# Fitting an antibody to the helical face of KhpA

A charged arginine stands out among the mostly hydrophobic side chains on one helical face of KhpA, an RNA-binding protein from Clostridia. That face is the target of the antibody Fv followed here. Every structure and outcome below is computed rather than measured, and may be mistaken.

Target sequence: MSELVLFIAKSLVDNPDAVSVETKQDGDYTVIELHVAEGDMGKVIGKQGRIAKAIRTVVKAASVRENKKYMVEIA

Starting antibody: VH: EVQLEESGPELVKPGASVKISCKASGYAFVLSRMNWLRQKPGQGLEWIGWVITIIIYRNEKFKDKATLTADTSSSIVYMHLSSLTSDDNAVYFCTRTDLTDGMTYWGEGTLLTVSS VL: DILMTQTPLSLPVSLGDQASISCRSSQSLEDEDGIFPLEWYLQKPGQSPTLLIYKGTDRASGVPDRFSGSGSGTDFTLKISRVEAEDLGVYYCFQNTLLPSTFGAGTKLEVK

In silico complex, binder last:
């Protein structure tokens, strides 16, 4: 899952070398923390959060096969 | 503009295999849901599977018939259909959903004819 | 698999009538955000289907106001307030969140 989020984020940003992903457990959820360069924050959030929502939709689609719960946080 | 460029019509013999392609353009492929569907003559729509970024799900109904693959660098999805019979005669559609807004666009379809 | 049951399968109308097409799923389609990811498509004769409604209620770009989607849980409805000749064809509902994704059998809207 973190490799998927990393792959997507690197495709969207100007500085892919600054992209990193960390995971932690929060109750039933595995939280995927996405970090990007400060100047790339708008490229992963998008206007009205549309890009962030799309990323979460991709993660949700991937997780349905595994019957697992994930959250994506963009920091 | 969003465009889907599907491979052209196929005429094949029974027992053969075919690989159908769908190239997407116009926006980021990594945020697309690409579907494959079929419509047999005079019948309704059947969902074959989707490709989302690099994730593939194929309907279990088609486990012995269809294999989905993708080339994300070229924005192309493929469907390989094997052991073809006249029961596989159909139009095969590719669709693309933009996951940022939920809009879905349809290709013109690829006509597959398996000769008797 | 989620069964999508459309009624009626054939809907003869006079132009200018209101039309109503029902779609019922064998399981609830509500996602974690409380959104029902049900789509409605129209296939005109000899053409590819086109999207009319997504997320249960949202009209696709260029779709006239006379089309509306509604519903909750397992029961969904597409309404056409005043049927025009360009609206004739086969209507499909489609669920795209629960695997495998499934279509209804279609409803043919045709002139009496």
């Amino acid at each position: 899952m973190s490799e998927l989020v990393l792959f997507i984020a690197k495709s969207l940003v100007d500085n892919p070398d600054a992209v990193s992903v960390e995971t932690k457990q929060d109750g039933d959820y595995t939280v995927i923390e996405l970090h990007v360069a400060e100047g790339d924050m708008g490229k992963v959030i998008g206007k009205q959060g549309r890009i962030a929502k799309a990323i979460r939709t991709v993660v949700k689609a991937a997780s349905v096969r595994e019957n697992k719960k994930y959250m994506v946080e963009i920091a | 503009e969003v465009q889907l460029e599907e491979s052209g019509p196929e005429l094949v013999k029974p027992g053969a295999s075919v690989k159908i392609s769908c190239k997407a353009s116009g926006y980021a492929f990594v945020l697309s849901r690409m579907n494959w569907l079929r419509q047999k003559p005079g019948q309704g729509l059947e969902w074959i599977g989707w490709v989302i970024t690099i994730i593939i799900y194929r309907n279990e109904k088609f486990k012995d018939k269809a294999t989905l693959t993708a080339d994300t660098s070229s924005s192309i999805v493929y469907m390989h259909l094997s052991s073809l019979t006249s029961d596989d005669n159909a139009v095969y559609f590719c669709t693309r959903t933009d996951l940022t807004d939920g809009m879905t666009y349809w290709g013109e379809g690829t006509l597959l004819t398996v000769s008797s | 698999d989620i069964l999508m049951t459309q009624t009626p399968l054939s809907l003869p109308v006079s132009l200018g009538d209101q039309a109503s097409i029902s779609c019922r799923s064998s399981q609830s389609l509500e996602d974690e955000d409380g959104i029902f990811p049900l789509e409605w498509y129209l296939q005109k004769p000899g053409q590819s289907p086109t999207l009319l409604i997504y997320k249960g209620t949202d009209r696709a770009s260029g779709v006239p106001d006379r089309f509306s989607g509604s519903g909750s849980g397992t029961d969904f409805t597409l309404k056409i307030s005043r049927v025009e000749a360009e609206d004739l064809g086969v209507y499909y509902c489609f669920q795209n969140t629960l695997l495998p994704s499934t279509f209804g059998a279609g409803t043919k809207l045709e002139v009496k």

Numbering runs sequentially along each chain, not by an antibody scheme. Antibody residues are labelled heavy or light, and the rest belong to the target.

At the start, the second heavy loop spans the site from target L4 and F7 to the arginine, R65. The first and third heavy loops meet near A54, while the light chain reaches K60, V64 and R65. Each step modifies the best design so far, the incumbent, and is compared with it.

## Step 1: heavy I54V and heavy I55F

Together, heavy I54V and heavy I55F are predicted to be deleterious. The shorter valine keeps target F7 but loses L4. The phenylalanine retains L4 and A62 and adds R65, while heavy L31 gains target I55. Reduced cover of L4 or an awkwardly large ring could outweigh those additions.

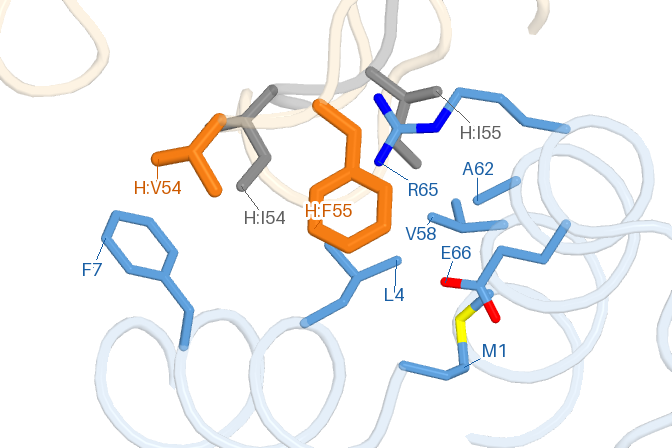
Heavy I54V and heavy I55F near target L4, F7, A62 and R65, with old side chains gray, new ones orange and target residues blue. These views use one predicted model apiece and draw its polar contacts as dashes; the text goes by what most predictions agree on, which may be fewer bonds.

## Step 2: heavy Y57S

Heavy Y57S is predicted to be neutral, so the starting design stays. The tyrosine lies against target R65, whereas serine makes no lasting contact. The ring apparently contributes little here.

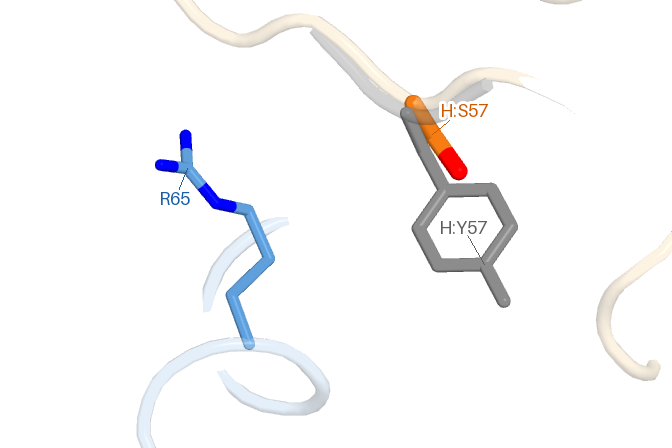
Heavy Y57S beside target R65.

## Step 3: heavy T53V and heavy L99G

With heavy T53V and heavy L99G, the design is superior by the score and becomes the incumbent. Valine keeps the threonine's contacts with target L4 and F7, but swaps a hydroxyl for a methyl, which plausibly suits these nonpolar neighbours. Glycine gives up the leucine's contact with A54 and only grazes T57, while heavy L31 gains target I55. Either substitution could be responsible for the gain.

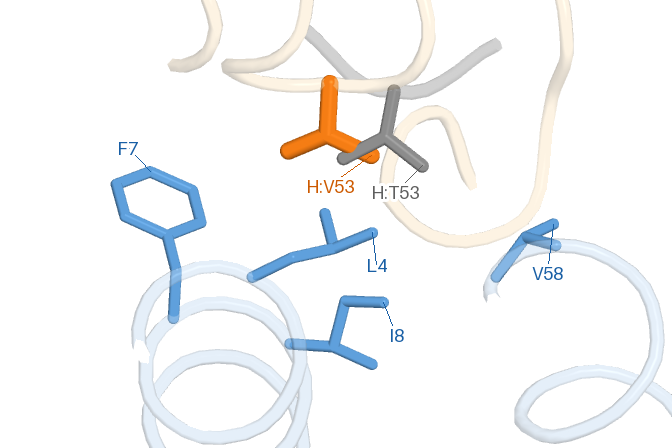
Heavy T53V among target L4, F7, I8 and V58.

## Step 4: heavy V30L and heavy I52W

Heavy V30L with heavy I52W is far less likely to bind, by the model. In the incumbent, heavy V30 touches target S11, and heavy I52 sits against V58, A61 and A62. The variant cannot be placed reliably, so its contacts are unknown. Tryptophan may simply be too large to lie so close to the helix.

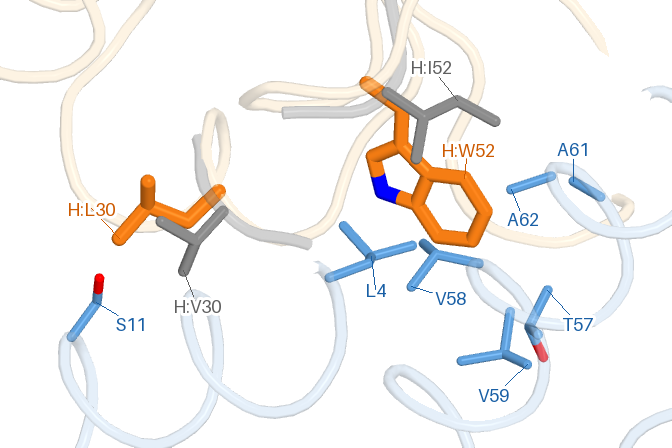
Heavy V30L and heavy I52W overlaid on the earlier design's pose, near target S11, V58, A61 and A62.

## Step 5: heavy I54F and light L99F

For heavy I54F plus light L99F, the predicted effect is negative. Heavy F54 meets the same E3, L4 and F7 as isoleucine, but light F99 loses V64 and keeps only R65. That arginine loses its contacts with heavy W50 and heavy I55, and its hydrogen bond to the heavy I56 backbone. New heavy-chain contacts with I8, A61 and A62 apparently do not compensate.

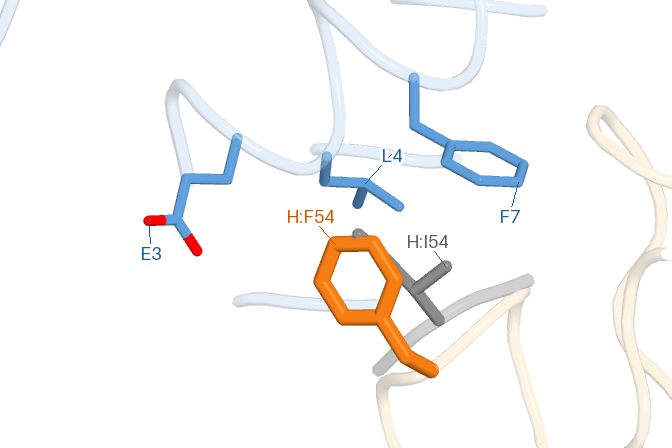
Heavy I54F with target E3, L4 and F7.

## Step 6: light L99W

Light L99W is expected to reduce affinity sharply. Leucine touches target V64 and R65, while tryptophan touches A61 and V64. Heavy W50 loses R65, heavy I52 loses A61, and the salt bridge from light D31 to K60 breaks. The bulky ring seems to disturb the seating of both chains.

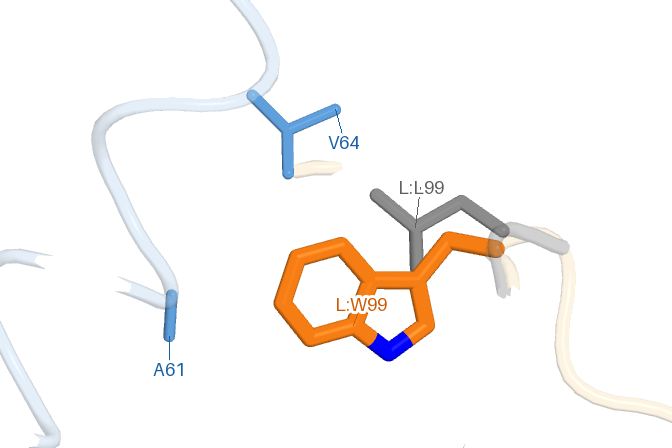
Light L99W near target A61 and V64, with the old binder overlaid on the new pose.

## Step 7: heavy W50Y and light T97W

Combining heavy W50Y and light T97W gives a design that is inferior by the score. Heavy W50 rests against target A62 and R65, but tyrosine only skims them and A61. Light W97 firms up the threonine's marginal contact with V64. That gain may be worth less than the broad ring lost from the heavy chain.

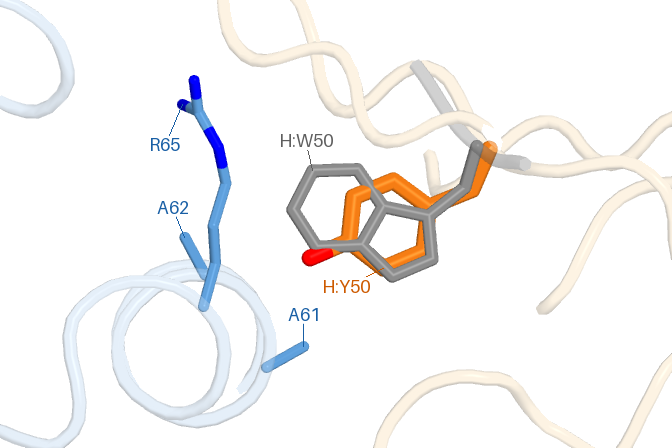
Heavy W50Y beside target A61, A62 and R65.

## Step 8: heavy I56T

Heavy I56T is predicted to be beneficial and is carried forward. Both residues hydrogen-bond to target R65 through their backbone, and heavy R33 now touches A61. The local contacts do not explain the gain, though a smaller, polar side chain may suit a position where the backbone does the work.

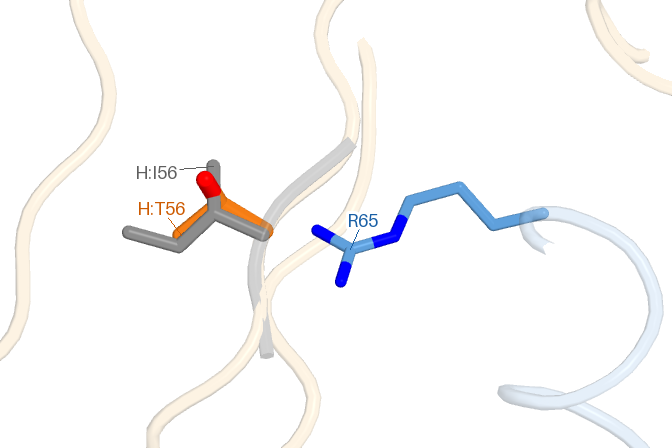
Heavy I56T next to target R65.

## Step 9: heavy I52V and heavy I54Y

The predicted effect of heavy I52V and heavy I54Y is strongly negative. Heavy I52 nestles against target L4, A61 and A62, whereas valine, one carbon smaller, only brushes V58 and A62. The tyrosine keeps L4 and F7 and hydrogen-bonds to the L4 backbone, but loses E3. Heavy Y57 also leaves R65. Looser central packing may cost more than the hydrogen bond returns.

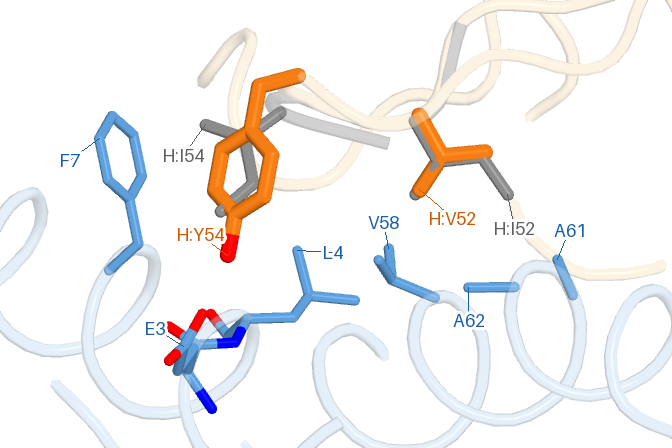
Heavy I52V and heavy I54Y with target E3, L4, F7, V58, A61 and A62.

## Step 10: heavy D101T and heavy G102D

Heavy D101T and heavy G102D make the design markedly inferior by the score. Neither position holds a steady contact with the target, before or after, so contacts offer no explanation. An indirect effect on the shape of the third heavy loop is possible.

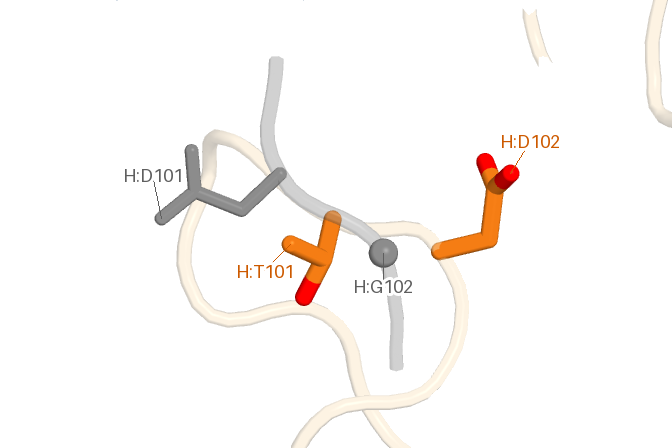
Heavy D101T and heavy G102D, with no target residue close enough to draw.

## Step 11: heavy I52V and light L99Y

Pairing heavy I52V with light L99Y is expected to reduce affinity greatly. Valine loses target A61 and A62 and scarcely reaches L4 and V58. Tyrosine keeps the leucine's V64 but not R65, which heavy W50 also loses. Both sites echo earlier steps, suggesting too little side chain at one and too much at the other.

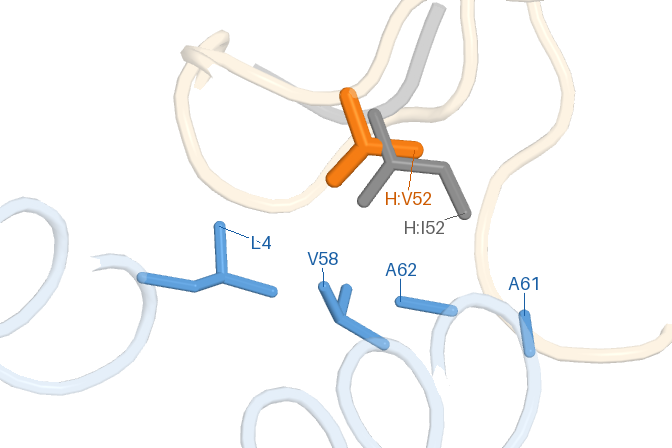
Heavy I52V among target L4, V58, A61 and A62.

## Step 12: heavy V30Y and heavy I52L

Heavy V30Y and heavy I52L are predicted to be highly deleterious together. Heavy V30 by now touches target F7, I8, S11 and L12, of which tyrosine keeps only F7 and S11. Leucine retains A61 and A62 but trades L4 for V58. Heavy L31 loses target I55, and heavy W50 loses A62. Shape seems to matter here as well as hydrophobicity.

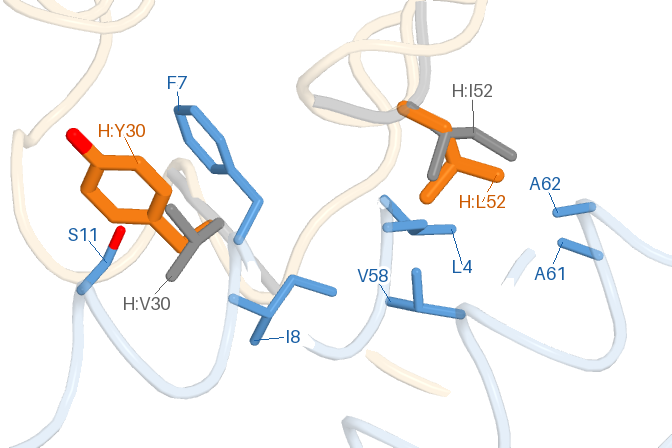
Heavy V30Y and heavy I52L near target L4, F7, I8, S11, V58, A61 and A62.

## Step 13: heavy I55E and heavy Y57V

With heavy I55E and heavy Y57V, the antibody is much less likely to bind, by the model. Glutamate keeps target L4 and turns the isoleucine's R65 contact into a salt bridge, and valine still touches R65. However, heavy W50 shifts from R65 to A61, and heavy I52 exchanges A61 and A62 for V58. The charge pair may come at the expense of the neighbouring fit.

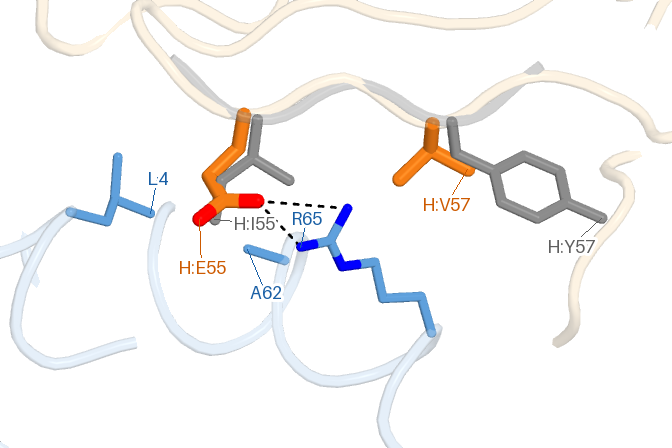
Heavy I55E and heavy Y57V beside target L4, A62 and R65.

## Step 14: heavy R33I and heavy D101T

Heavy R33I with heavy D101T is expected to enhance affinity, and both enter the incumbent. Isoleucine keeps the arginine's contact with target A61 and adds V58, while heavy I55 gains A62. Heavy position 101 still has no stable contact. Replacing a charge with a hydrocarbon over this nonpolar patch is an appealing explanation, although the two substitutions are not separated here.

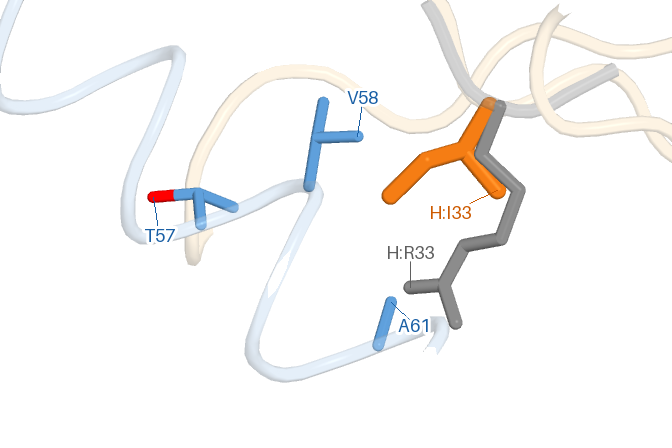
Heavy R33I facing target T57, V58 and A61.

## Step 15: heavy I52V and heavy I54Y

On this new background, heavy I52V and heavy I54Y give a design inferior by the score. Tyrosine again hydrogen-bonds to the target L4 backbone, keeps F7 and loses E3. Valine touches V58 in place of L4, A61 and A62, while heavy I33 loses V58 and heavy I55 loses A62. The penalty is milder than in step 9, but again suggests a loosened centre.

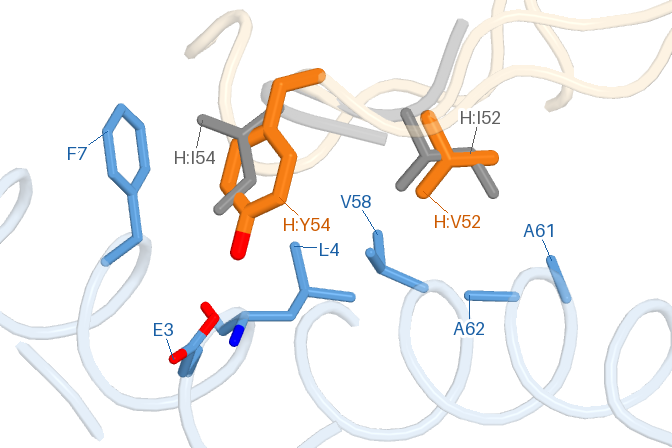
Heavy I52V and heavy I54Y amid target E3, L4, F7, V58, A61 and A62.

## Step 16: heavy G102D

Heavy G102D alone is predicted to be neutral and is not kept. Neither glycine nor aspartate engages the target steadily, though heavy I33 loses V58. The variant carries both substitutions from step 10, so their earlier penalty appears to depend on context, perhaps on the arginine then at heavy position 33.

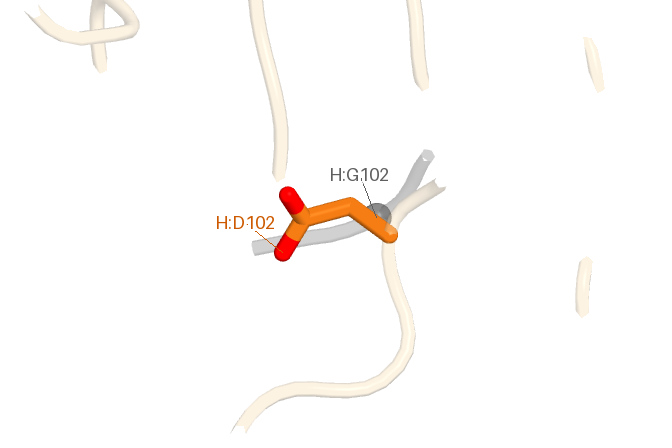
Heavy G102D, with no target residue near enough to show.

## Step 17: heavy L31Q and light L98F

For heavy L31Q and light L98F, the predicted effect is severely negative. Heavy L31 lies against target I51, A54 and I55, while light L98 just grazes V64. No trustworthy arrangement emerges for the variant. Polar glutamine would plausibly suit that hydrophobic patch poorly, but the phenylalanine may share the blame.

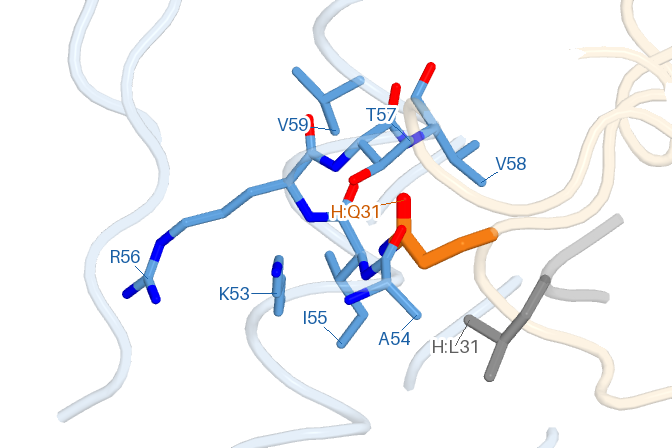
Heavy L31Q overlaid on the earlier design's pose, near target A54, I55 and V58.

## Step 18: heavy G102D and light N96S

Heavy G102D plus light N96S leaves the design about equal by the score, and the incumbent stands. Neither position makes a persistent target contact in either form. Heavy I33 again loses V58 at no evident cost, which suggests that this particular contact is dispensable.

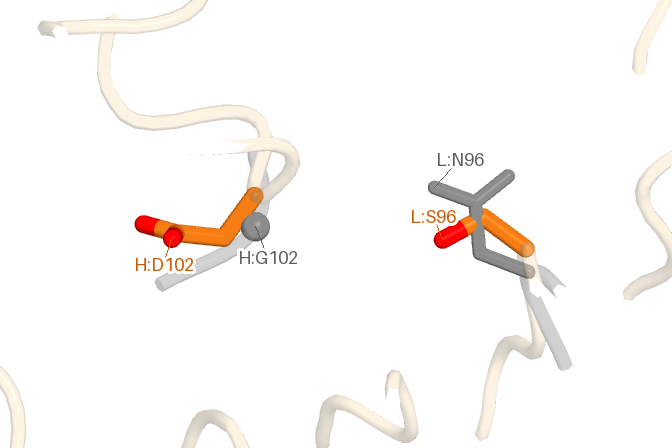
Heavy G102D and light N96S, with no target residue within drawing range.

## The final design: heavy R33I, T53V, I56T, L99G and D101T

The best design overall is the one from step 14, which also carries the substitutions from steps 3 and 8. It is far superior to the start by the score, and its interface is predicted with confidence. The light chain is unchanged.

Final antibody: VH: EVQLEESGPELVKPGASVKISCKASGYAFVLSIMNWLRQKPGQGLEWIGWVIVIITYRNEKFKDKATLTADTSSSIVYMHLSSLTSDDNAVYFCTRTDGTTGMTYWGEGTLLTVSS VL: DILMTQTPLSLPVSLGDQASISCRSSQSLEDEDGIFPLEWYLQKPGQSPTLLIYKGTDRASGVPDRFSGSGSGTDFTLKISRVEAEDLGVYYCFQNTLLPSTFGAGTKLEVK

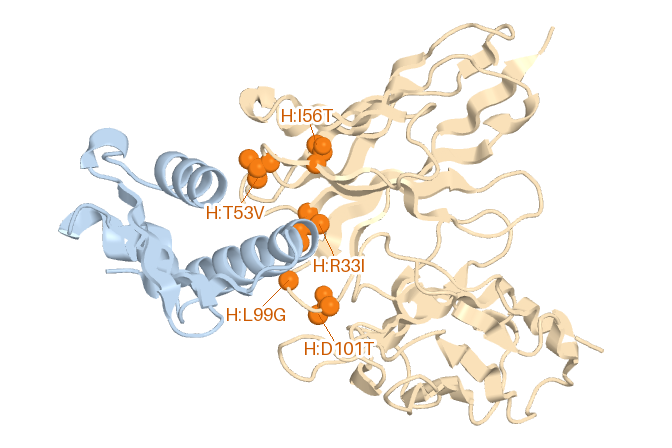
The whole final complex, with the target pale blue, the binder pale orange and side chains that differ from the start as orange spheres.

## What KhpA wants from a binder

The predictions favor closely fitted aliphatic side chains across the helices. Heavy V30, heavy V53 and heavy I54 surround target F7, and heavy L31 covers I51, A54 and I55. Heavy I33 lies over V58 and A61, while heavy I52 links L4 to A61 and A62. Every variant that replaces heavy I52 fares worse in the model, though each also carries a second substitution.

Around target R65, the favored arrangement combines the broad ring of heavy W50, the hydrocarbon of heavy I55 and a backbone hydrogen bond from the small, polar heavy T56. Light L99 spans V64 and R65, and the acidic light D31 and light D33 form salt bridges with K60. Serine at heavy position 57 and, in the final background, aspartate at heavy position 102 appear tolerated.

The predictions argue against aromatic rings at light position 99 and, less directly, against extra bulk at heavy positions 30 and 54 or a polar residue at heavy position 31. They do not favor a new hydrogen bond or salt bridge when it comes with a looser hydrophobic fit around target A61 and A62.